# Fitting a minibinder to an acidic surface with exposed hydrophobic side chains

The site on this response regulator receiver domain-containing protein from Zeaxanthinibacter enoshimensis poses a mixed chemical problem. Leucines and phenylalanines, which gain from being shielded from water, lie among glutamates and aspartates, which are costly to bury without a polar partner. A binder has to accommodate both on one largely helical surface.

Target sequence: MENMKILLVEDNEGDILLTQEALFENDSEIDLKIVRDGQSALDYVFKRNRYAEAESPDLILLDINIPRMNGHEVLKAIKTSEYRAIPVVILTTSTAENDIVQAYTNGVNAYVVKDFIFEDLNHVVTQIQYFWNSVATLPVKKYA

Starting minibinder, 64 residues: PKYYKVLPRYIRAVRKLMKRAGVDLSGVLQDEDSLEIEADIFEDLLIDQGYKNLDQIGVLIEVN

Structure prediction before any mutation:
């Protein structure tokens, strides 16, 4: 079994740092890739441009509050593509009902709110990692 | 000399990163609630990990 490959789509350097350190504290064998905007996320998943040789992630962590890019558009693009089987978990500060409804309408696998201080982000990331790595059964990445 | 004073929210995470990277603590000023790292060390630590906007994690200060 290969190391779990996670694509983190997040623009805030502090949130990236907190998420990265939480993931590595729980499993030092995580293969984490970080992109900081929606176009790079799509290029990575669709294996375009500089990401032509990218391996498909097992899980995508997506913040919808990305500058200049609508994270809902990123979600929709992935979920209407041949890569739609890759789980997408939104990890965001937004509690807006419209964001939650839109995400599930666009096929998000889970919507997770990081609405606490930095210590709560560590806990939230740990719970996400535990579920998708140890509880859920992930599809084989053949179609990537 | 110039240092980065790590924002309180990120002190624990930066310490974990320093430990994992094997950072020499001779360039680090710290106690329970503060962490100040020589600018060159902080930059090397974070830029090598792909971080770009270091002012989101720490504040550049002059230490006399």
């Amino acid at each position: 079994m290969e190391n779990m490959k996670i694509l983190l789509v997040e623009d805030n350097e502090g949130d990236i740092l907190l998420t990265q350190e939480a993931l590595f504290e729980n499993d030092s064998e995580i293969d984490l890739k970080i992109v900081r905007d929606g176009q790079s996320a799509l290029d990575y998943v669709f294996k375009r441009n500089r990401y032509a040789e990218a391996e498909s992630p097992d899980l995508i962590l997506l913040d919808i509050n990305i500058p200049r890019m609508n994270g809902h558009e990123v979600l929709k693009a992935i979920k209407t593509s041949e890569y739609r089987a890759i789980p997408v978990v939104i990890l965001t500060t937004s509690t807006a009902e419209n964001d939650i409804v839109q995400a599930y309408t666009n096929g998000v696998n889970a919507y997770v709110v990081k609405d606490f201080i930095f210590e709560d982000l560590n806990h939230v990331v740990t719970q996400i990692q535990y579920f998708w790595n140890s509880v859920a059964t992930l599809p084989v990445k053949k179609y990537a | 000399p110039k240092y980065y004073k790590v924002l309180p929210r990120y002190i624990r995470a930066v310490r974990k990163l320093m430990k994992r990277a094997g950072v020499d603590l001779s360039g680090v000023l710290q106690d329970e609630d503060s962490l100040e790292i020589e600018a060159d060390i902080f930059e090397d630590l974070l830029i090598d990990q792909g971080y770009k906007n270091l002012d989101q994690i720490g504040v550049l200060i002059e230490v006399n």

However plausible they look, the structures and binding effects described here are all predictions, not measurements.

The starting binder meets the target with its first helix and a loop. On the helix, Y10 and A13 cover target G14, L17 and L18, R9 rests on target F118, and R12, K16 and R20 form salt bridges with target E21 or E25. The loop, from G50 to I57, lies against target E13, I16, L17 and R36. Both chains have a leucine at position 17. Each variant is made from the best design so far and compared with it.

## The helix and the loop

If R9F/L17Y is introduced into the binder, binding is predicted to weaken greatly. Binder R9 lies against target F118, while binder L17 only grazes target L17 and E21. With aromatic rings at both helix positions, the binder cannot be placed reliably on the target. Crowding is a possible cause, but neither mutation can be singled out, and the starting design stays.

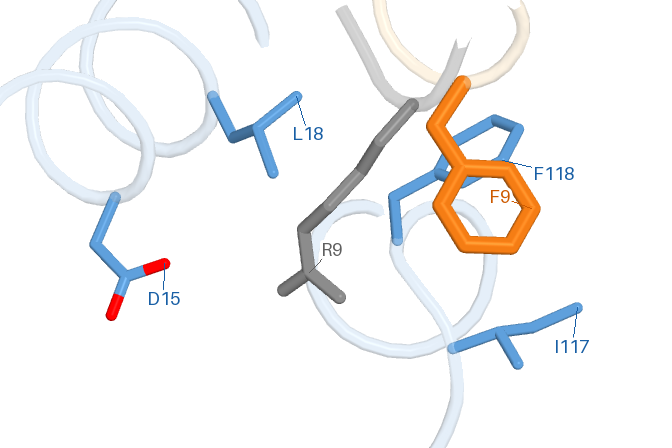
R9F, laid onto the earlier pose near target D15, L18 and F118, with the old side chain gray, the new one orange and target residues blue. Throughout, dashed lines are the polar contacts of just the one model drawn; the text counts only contacts that most of the models share.

If A21L/K52Q is made, predicted binding is better. Helix position 21 has no lasting target contact as either residue. In the loop, K52 holds a positive charge close to target R36, whereas neutral Q52 rests against that arginine and keeps the backbone hydrogen bond to target E13. Relief of repulsion is a reasonable explanation, although A21L may contribute. Binder N53 loses its hold on E13, and both mutations are carried forward.

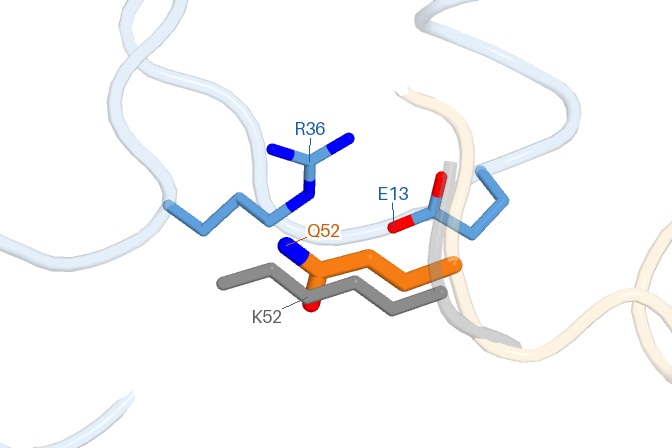
K52Q beside target E13 and R36.

Y10A/L17P is expected to weaken binding severely. Binder Y10 covers target G14 and L18, and binder L17 now touches target E21, but the variant has no dependable bound arrangement. Alanine removes most of a packing side chain and proline interrupts a helix's backbone hydrogen bonds, so either could be responsible. Both are dropped.

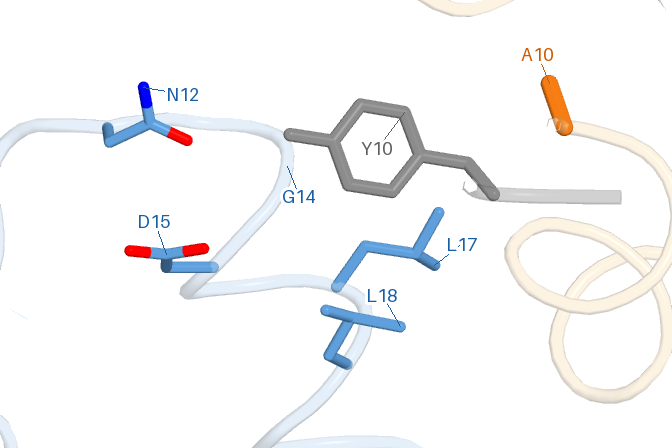
Y10A, laid onto the earlier pose near target G14, D15 and L18.

If A13V/I57T is introduced, modelled binding falls sharply. Helix residue A13 and loop residue I57 both touch target L17, and I57 also meets target E13. How the variant would sit is uncertain. Valine may be too bulky for the close approach of the helix, while threonine makes a hydrophobic contact more polar. The pair is not kept.

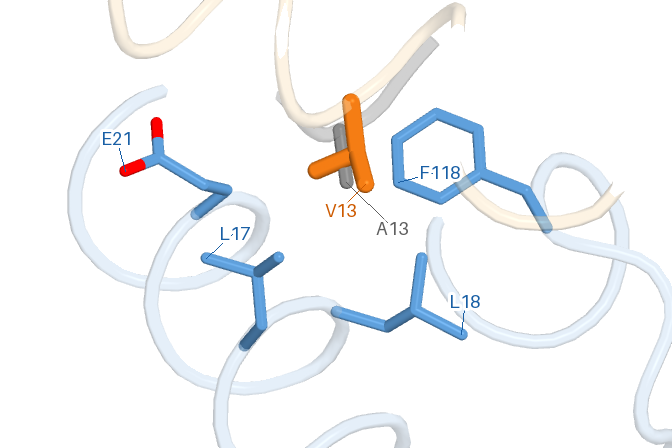
A13V among target L17, L18, E21 and F118.

With R20Y/Y51M, predicted binding is much poorer. Binder R20 pairs with target E21 and leans on target F24, while binder Y51 covers target I16 and L17 and hydrogen bonds to target Q20. The mutations remove a charge from the helix and a ring from the loop, but without a trustworthy complex their effects cannot be traced. The A21L/K52Q design remains the best so far.

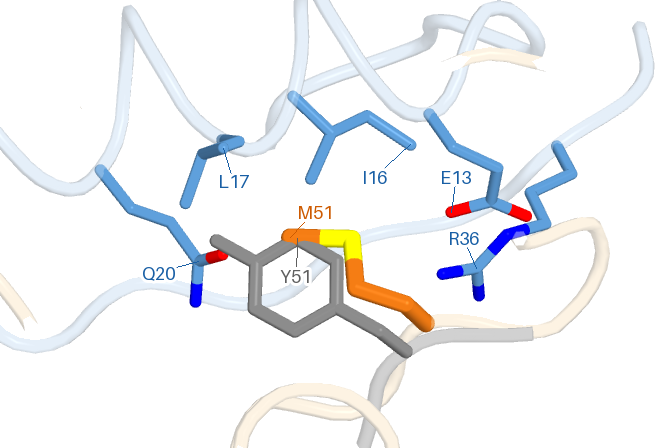
Y51M near target I16, L17 and Q20.

Y51F is expected to improve binding. Removing the hydroxyl costs the hydrogen bond to target Q20, yet the ring stays on target I16 and L17 and now also lies against E13 and Q20. Binder K16 gains a hydrogen bond to target N122 as well. This single mutation suggests that the ring's fit matters more here than its hydroxyl, which must give up water to enter the interface. F51 is carried forward.

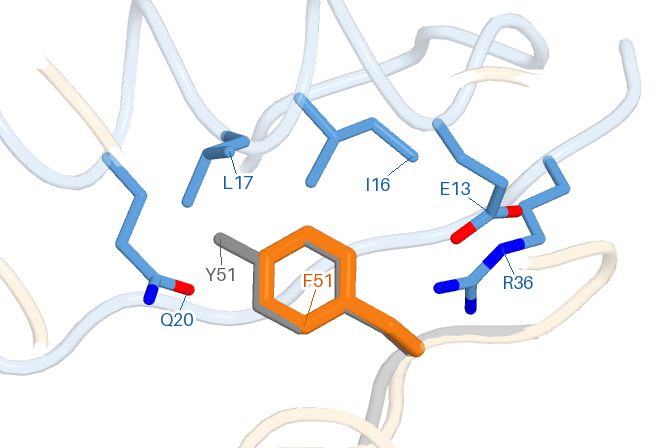
Y51F with target E13, I16, L17 and Q20.

## A strand behind the contact surface

If V6I is introduced, binding is predicted to weaken greatly. Neither side chain at this strand position makes a stable target contact, so direct contacts do not explain the result. Elsewhere, binder R9 and A13 leave target L18, Q52 loses its backbone bond to target E13, and L60 reaches target L17. The extra carbon may shift the binder's own packing. Valine stays.

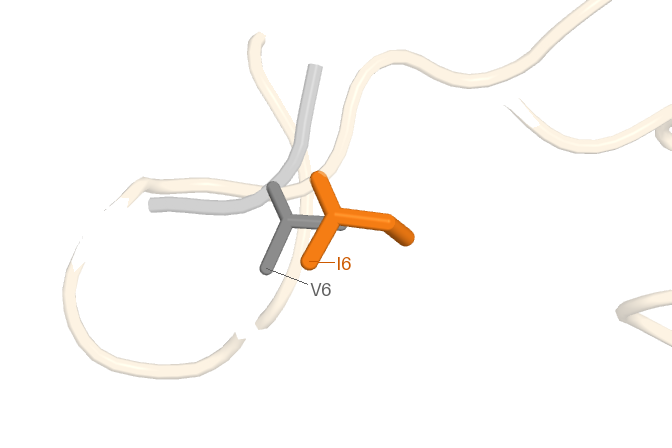
V6I, with no target residue close enough to be drawn.

## The basic side chains of the helix

If R9L/R20Y is made, computed binding is far poorer. In the best design so far, R9 touches target L18 and F116, and leucine keeps only L18. Y20 retains neither arginine's salt bridge with target E21 nor its contact with target F24, although binder K16 takes up a bridge to E21. Both variants containing R20Y fare badly, which hints that the arginine matters without isolating it. Neither mutation is kept.

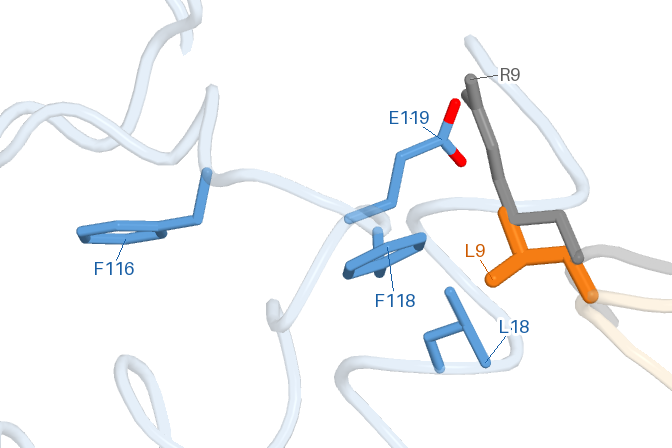
R9L near target L18, F116 and F118.

K16F is expected to weaken binding. The lysine lies along target E21 and E25, forming a salt bridge with E25 and a hydrogen bond to target N122. Phenylalanine touches both glutamates and adds target F24, but can make neither polar bond, and binder R20 also loses its bridge to E21. New contacts, including a bridge from binder R12 to E21, apparently do not compensate. This acidic patch seems to prefer lysine, which stays.

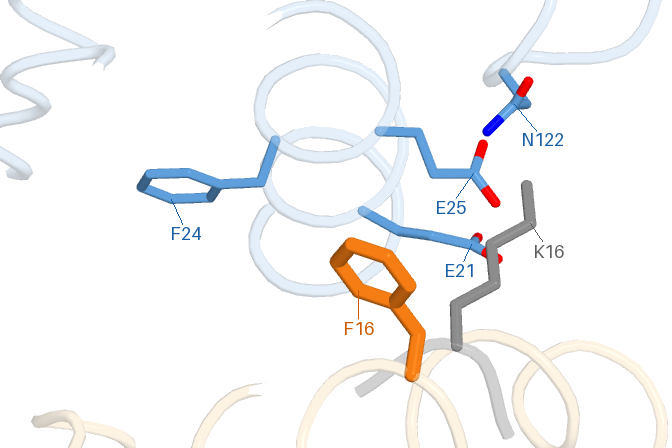
K16F beside target E21, F24, E25 and N122.

## Around target E13

If F51D/N53K is introduced, modelled binding weakens greatly. Binder F51 contacts target E13, I16, L17 and Q20, whereas aspartate holds none of them. Position 53 only brushes E13 before and after. Replacing a hydrophobic ring with a negative charge near a glutamate is the likelier cause, though the two mutations are not separated. Both are discarded.

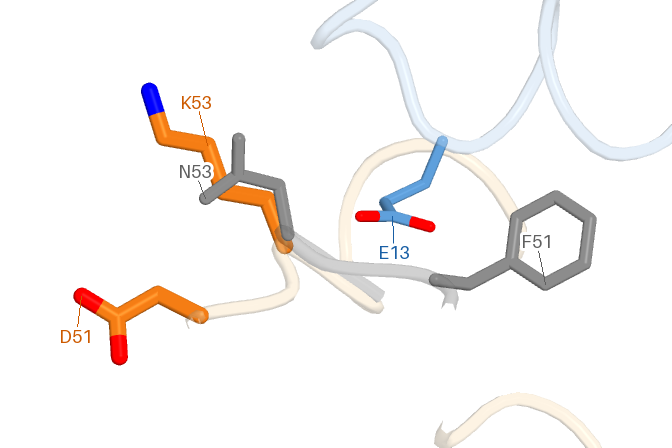
F51D/N53K near target E13, with the old binder laid onto the new pose.

With K16P/Q56S, predicted binding is much poorer. Proline gives up the lysine's bonds to target E25 and N122 and may distort the helix. In the loop, Q56 lies against target E13 and hydrogen bonds to its backbone, while the shorter serine scarcely reaches E13 or G14. Both parts of the interface lose contacts, and the variant is set aside.

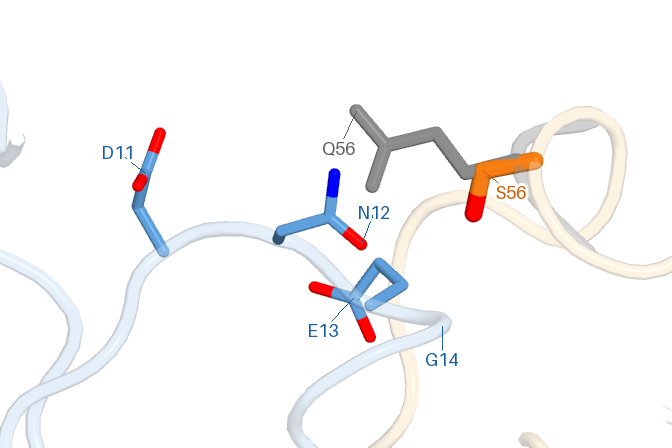
Q56S near target D11, N12, E13 and G14.

F51Y/Q52K, which restores two starting residues, is expected to weaken binding. Tyrosine regains its hydrogen bond to target Q20, and lysine again brings a positive charge close to target R36. Binder R9 also loses target L18, and K16 loses target N122. The result agrees with the earlier changes at these loop positions, so F51 and Q52 remain.

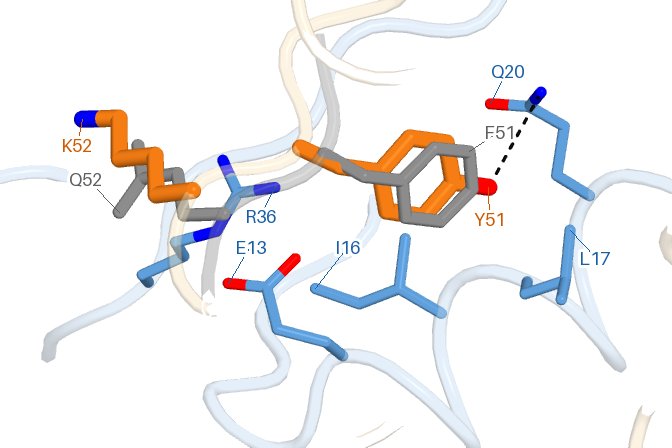
F51Y/Q52K with target E13, I16, L17, Q20 and R36.

## Target L17, L18 and F118

If V14M/V59E is introduced, binding is predicted to improve. Helix residue V14 hardly reaches target L17, but the longer, flexible methionine settles against it, and binder L17 joins that contact. Strand position 59 has no persistent target contact either way, and binder K16 loses its bond to target N122. Fuller coverage of the target leucine plausibly explains the gain, although an indirect effect of E59 is possible. Both mutations are carried forward.

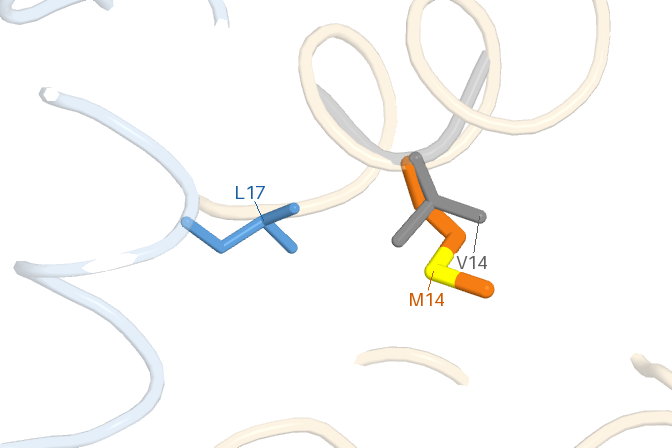
V14M beside target L17.

If R12Y/I57V is made, predicted binding is comparable. Binder R12 by now only skims target D120, whereas tyrosine rests on target F118. The smaller valine keeps target E13 but loses target L17, and binder Y10 gains hydrogen bonds to target N12 and D15. Gains and losses may cancel, or each may matter little. The best design so far is unchanged.

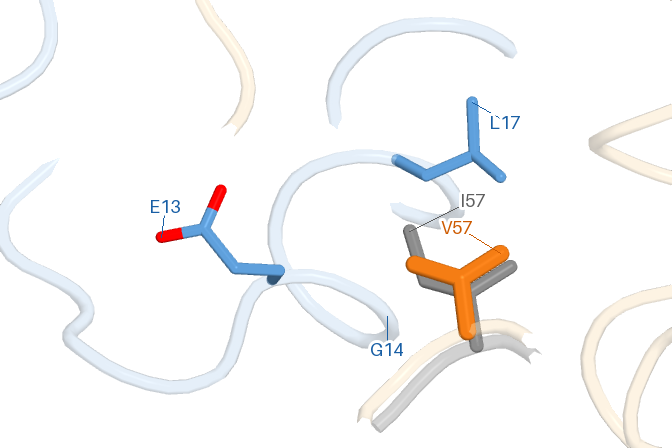
I57V near target E13, G14 and L17.

Y10L/R12K is expected to improve binding. Leucine covers target G14 and L18 as tyrosine does, so this contact does not seem to require a ring. K12 lies against target F118 and forms a salt bridge with target E119, using both its hydrocarbon stem and its charged tip. Binder R9 gains a hydrogen bond to target N12, while I57 slips off target L17. The credit belongs to the pair, and both are kept.

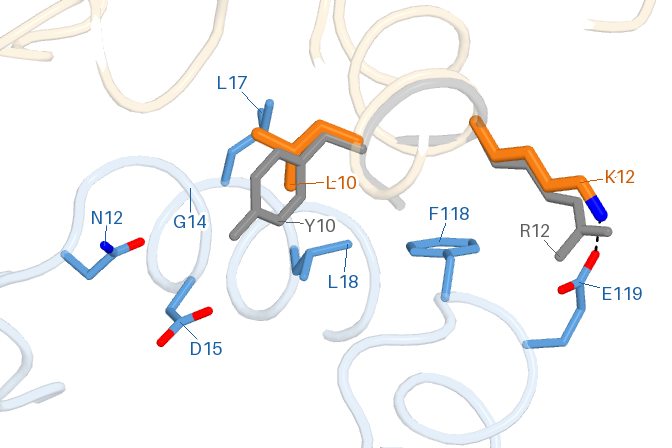
Y10L/R12K with target G14, L18, F118 and E119.

## The loop against target E13 and R36

If Q56H is introduced, modelled binding weakens. Glutamine hydrogen bonds to the backbone of target E13, but histidine makes only glancing contact with that residue. Binder Q52 loses its contacts with target E13 and R36, and I57 also leaves E13. Binder E59 and L60 meet E13 instead, with E59 bonding to its backbone but bringing two negative charges together. Glutamine appears to help position the whole loop, and it stays.

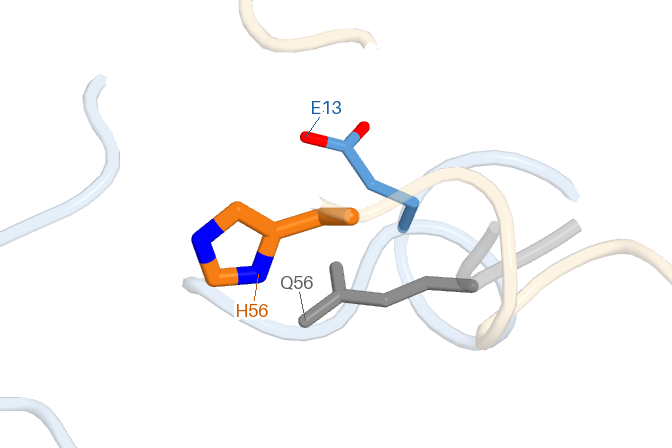
Q56H beside target E13, with the old binder laid onto the new pose.

If F51Y/Q52E is made, predicted binding is far poorer. Tyrosine adds a hydrogen bond to target Q20 and glutamate adds a salt bridge with target R36, while the only contact lost is between binder R9 and target N12. These contacts do not explain so large a drop. The cost of removing water from polar groups, or of adding negative charge near an acidic surface, may contribute. Neither mutation is kept.

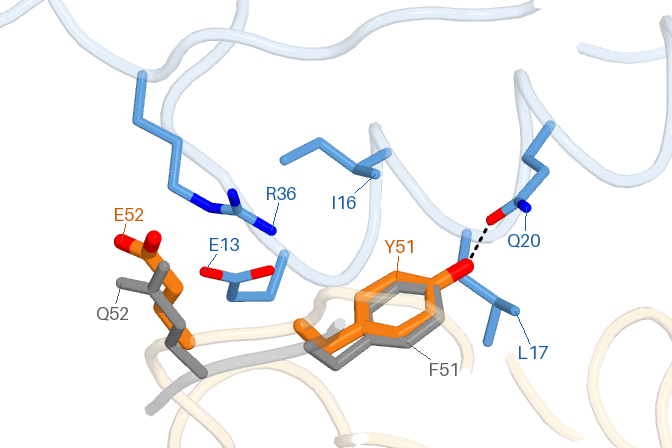
F51Y/Q52E with target E13, I16, L17, Q20 and R36.

## The interface as a whole

The best design overall carries Y10L/R12K/V14M/A21L/Y51F/K52Q/V59E. It is predicted to bind far better than the starting design, and its interface is modelled with confidence.

Final sequence: PKYYKVLPRLIKAMRKLMKRLGVDLSGVLQDEDSLEIEADIFEDLLIDQGFQNLDQIGELIEVN

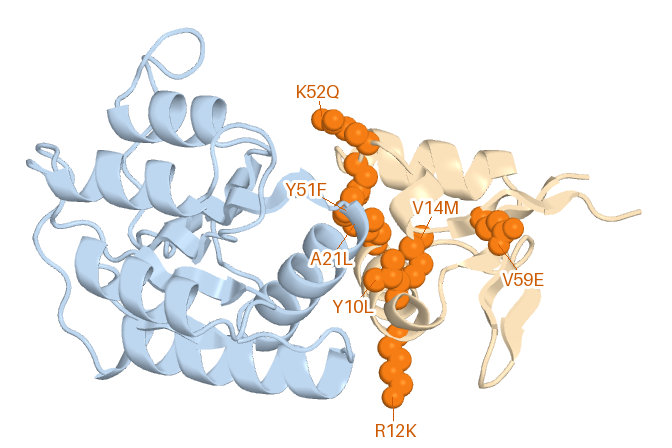
The whole final complex, with the target pale blue, the binder pale orange and side chains that differ from the start as orange spheres.

The predictions favor a hydrophobic center over target G14, I16, L17 and L18. The binder supplies it with leucine at 10, a small alanine at 13, methionine at 14, leucine at 17 and phenylalanine at 51. Of these, only the preference for phenylalanine over tyrosine rests on a single mutation.

Around that center, they favor long, positively charged binder side chains: R9 pairs with target D15, K12 with target E119, K16 with target E25 and R20 with target E21. In the loop, they favor neutral glutamines, at 52 beside target R36 and at 56 reaching the backbone of target E13.

The predictions argue against phenylalanine at binder position 16, histidine at 56 and isoleucine at 6, even though that strand position lies off the interface. On the less direct evidence of paired mutations, they also disfavor proline in the helix, replacing R9 or R20 with hydrophobic or aromatic side chains, and placing a charge at 51 or 52. In that part of the loop, a nonpolar ring and a neutral neighbor are favored even over residues that add a hydrogen bond and a salt bridge.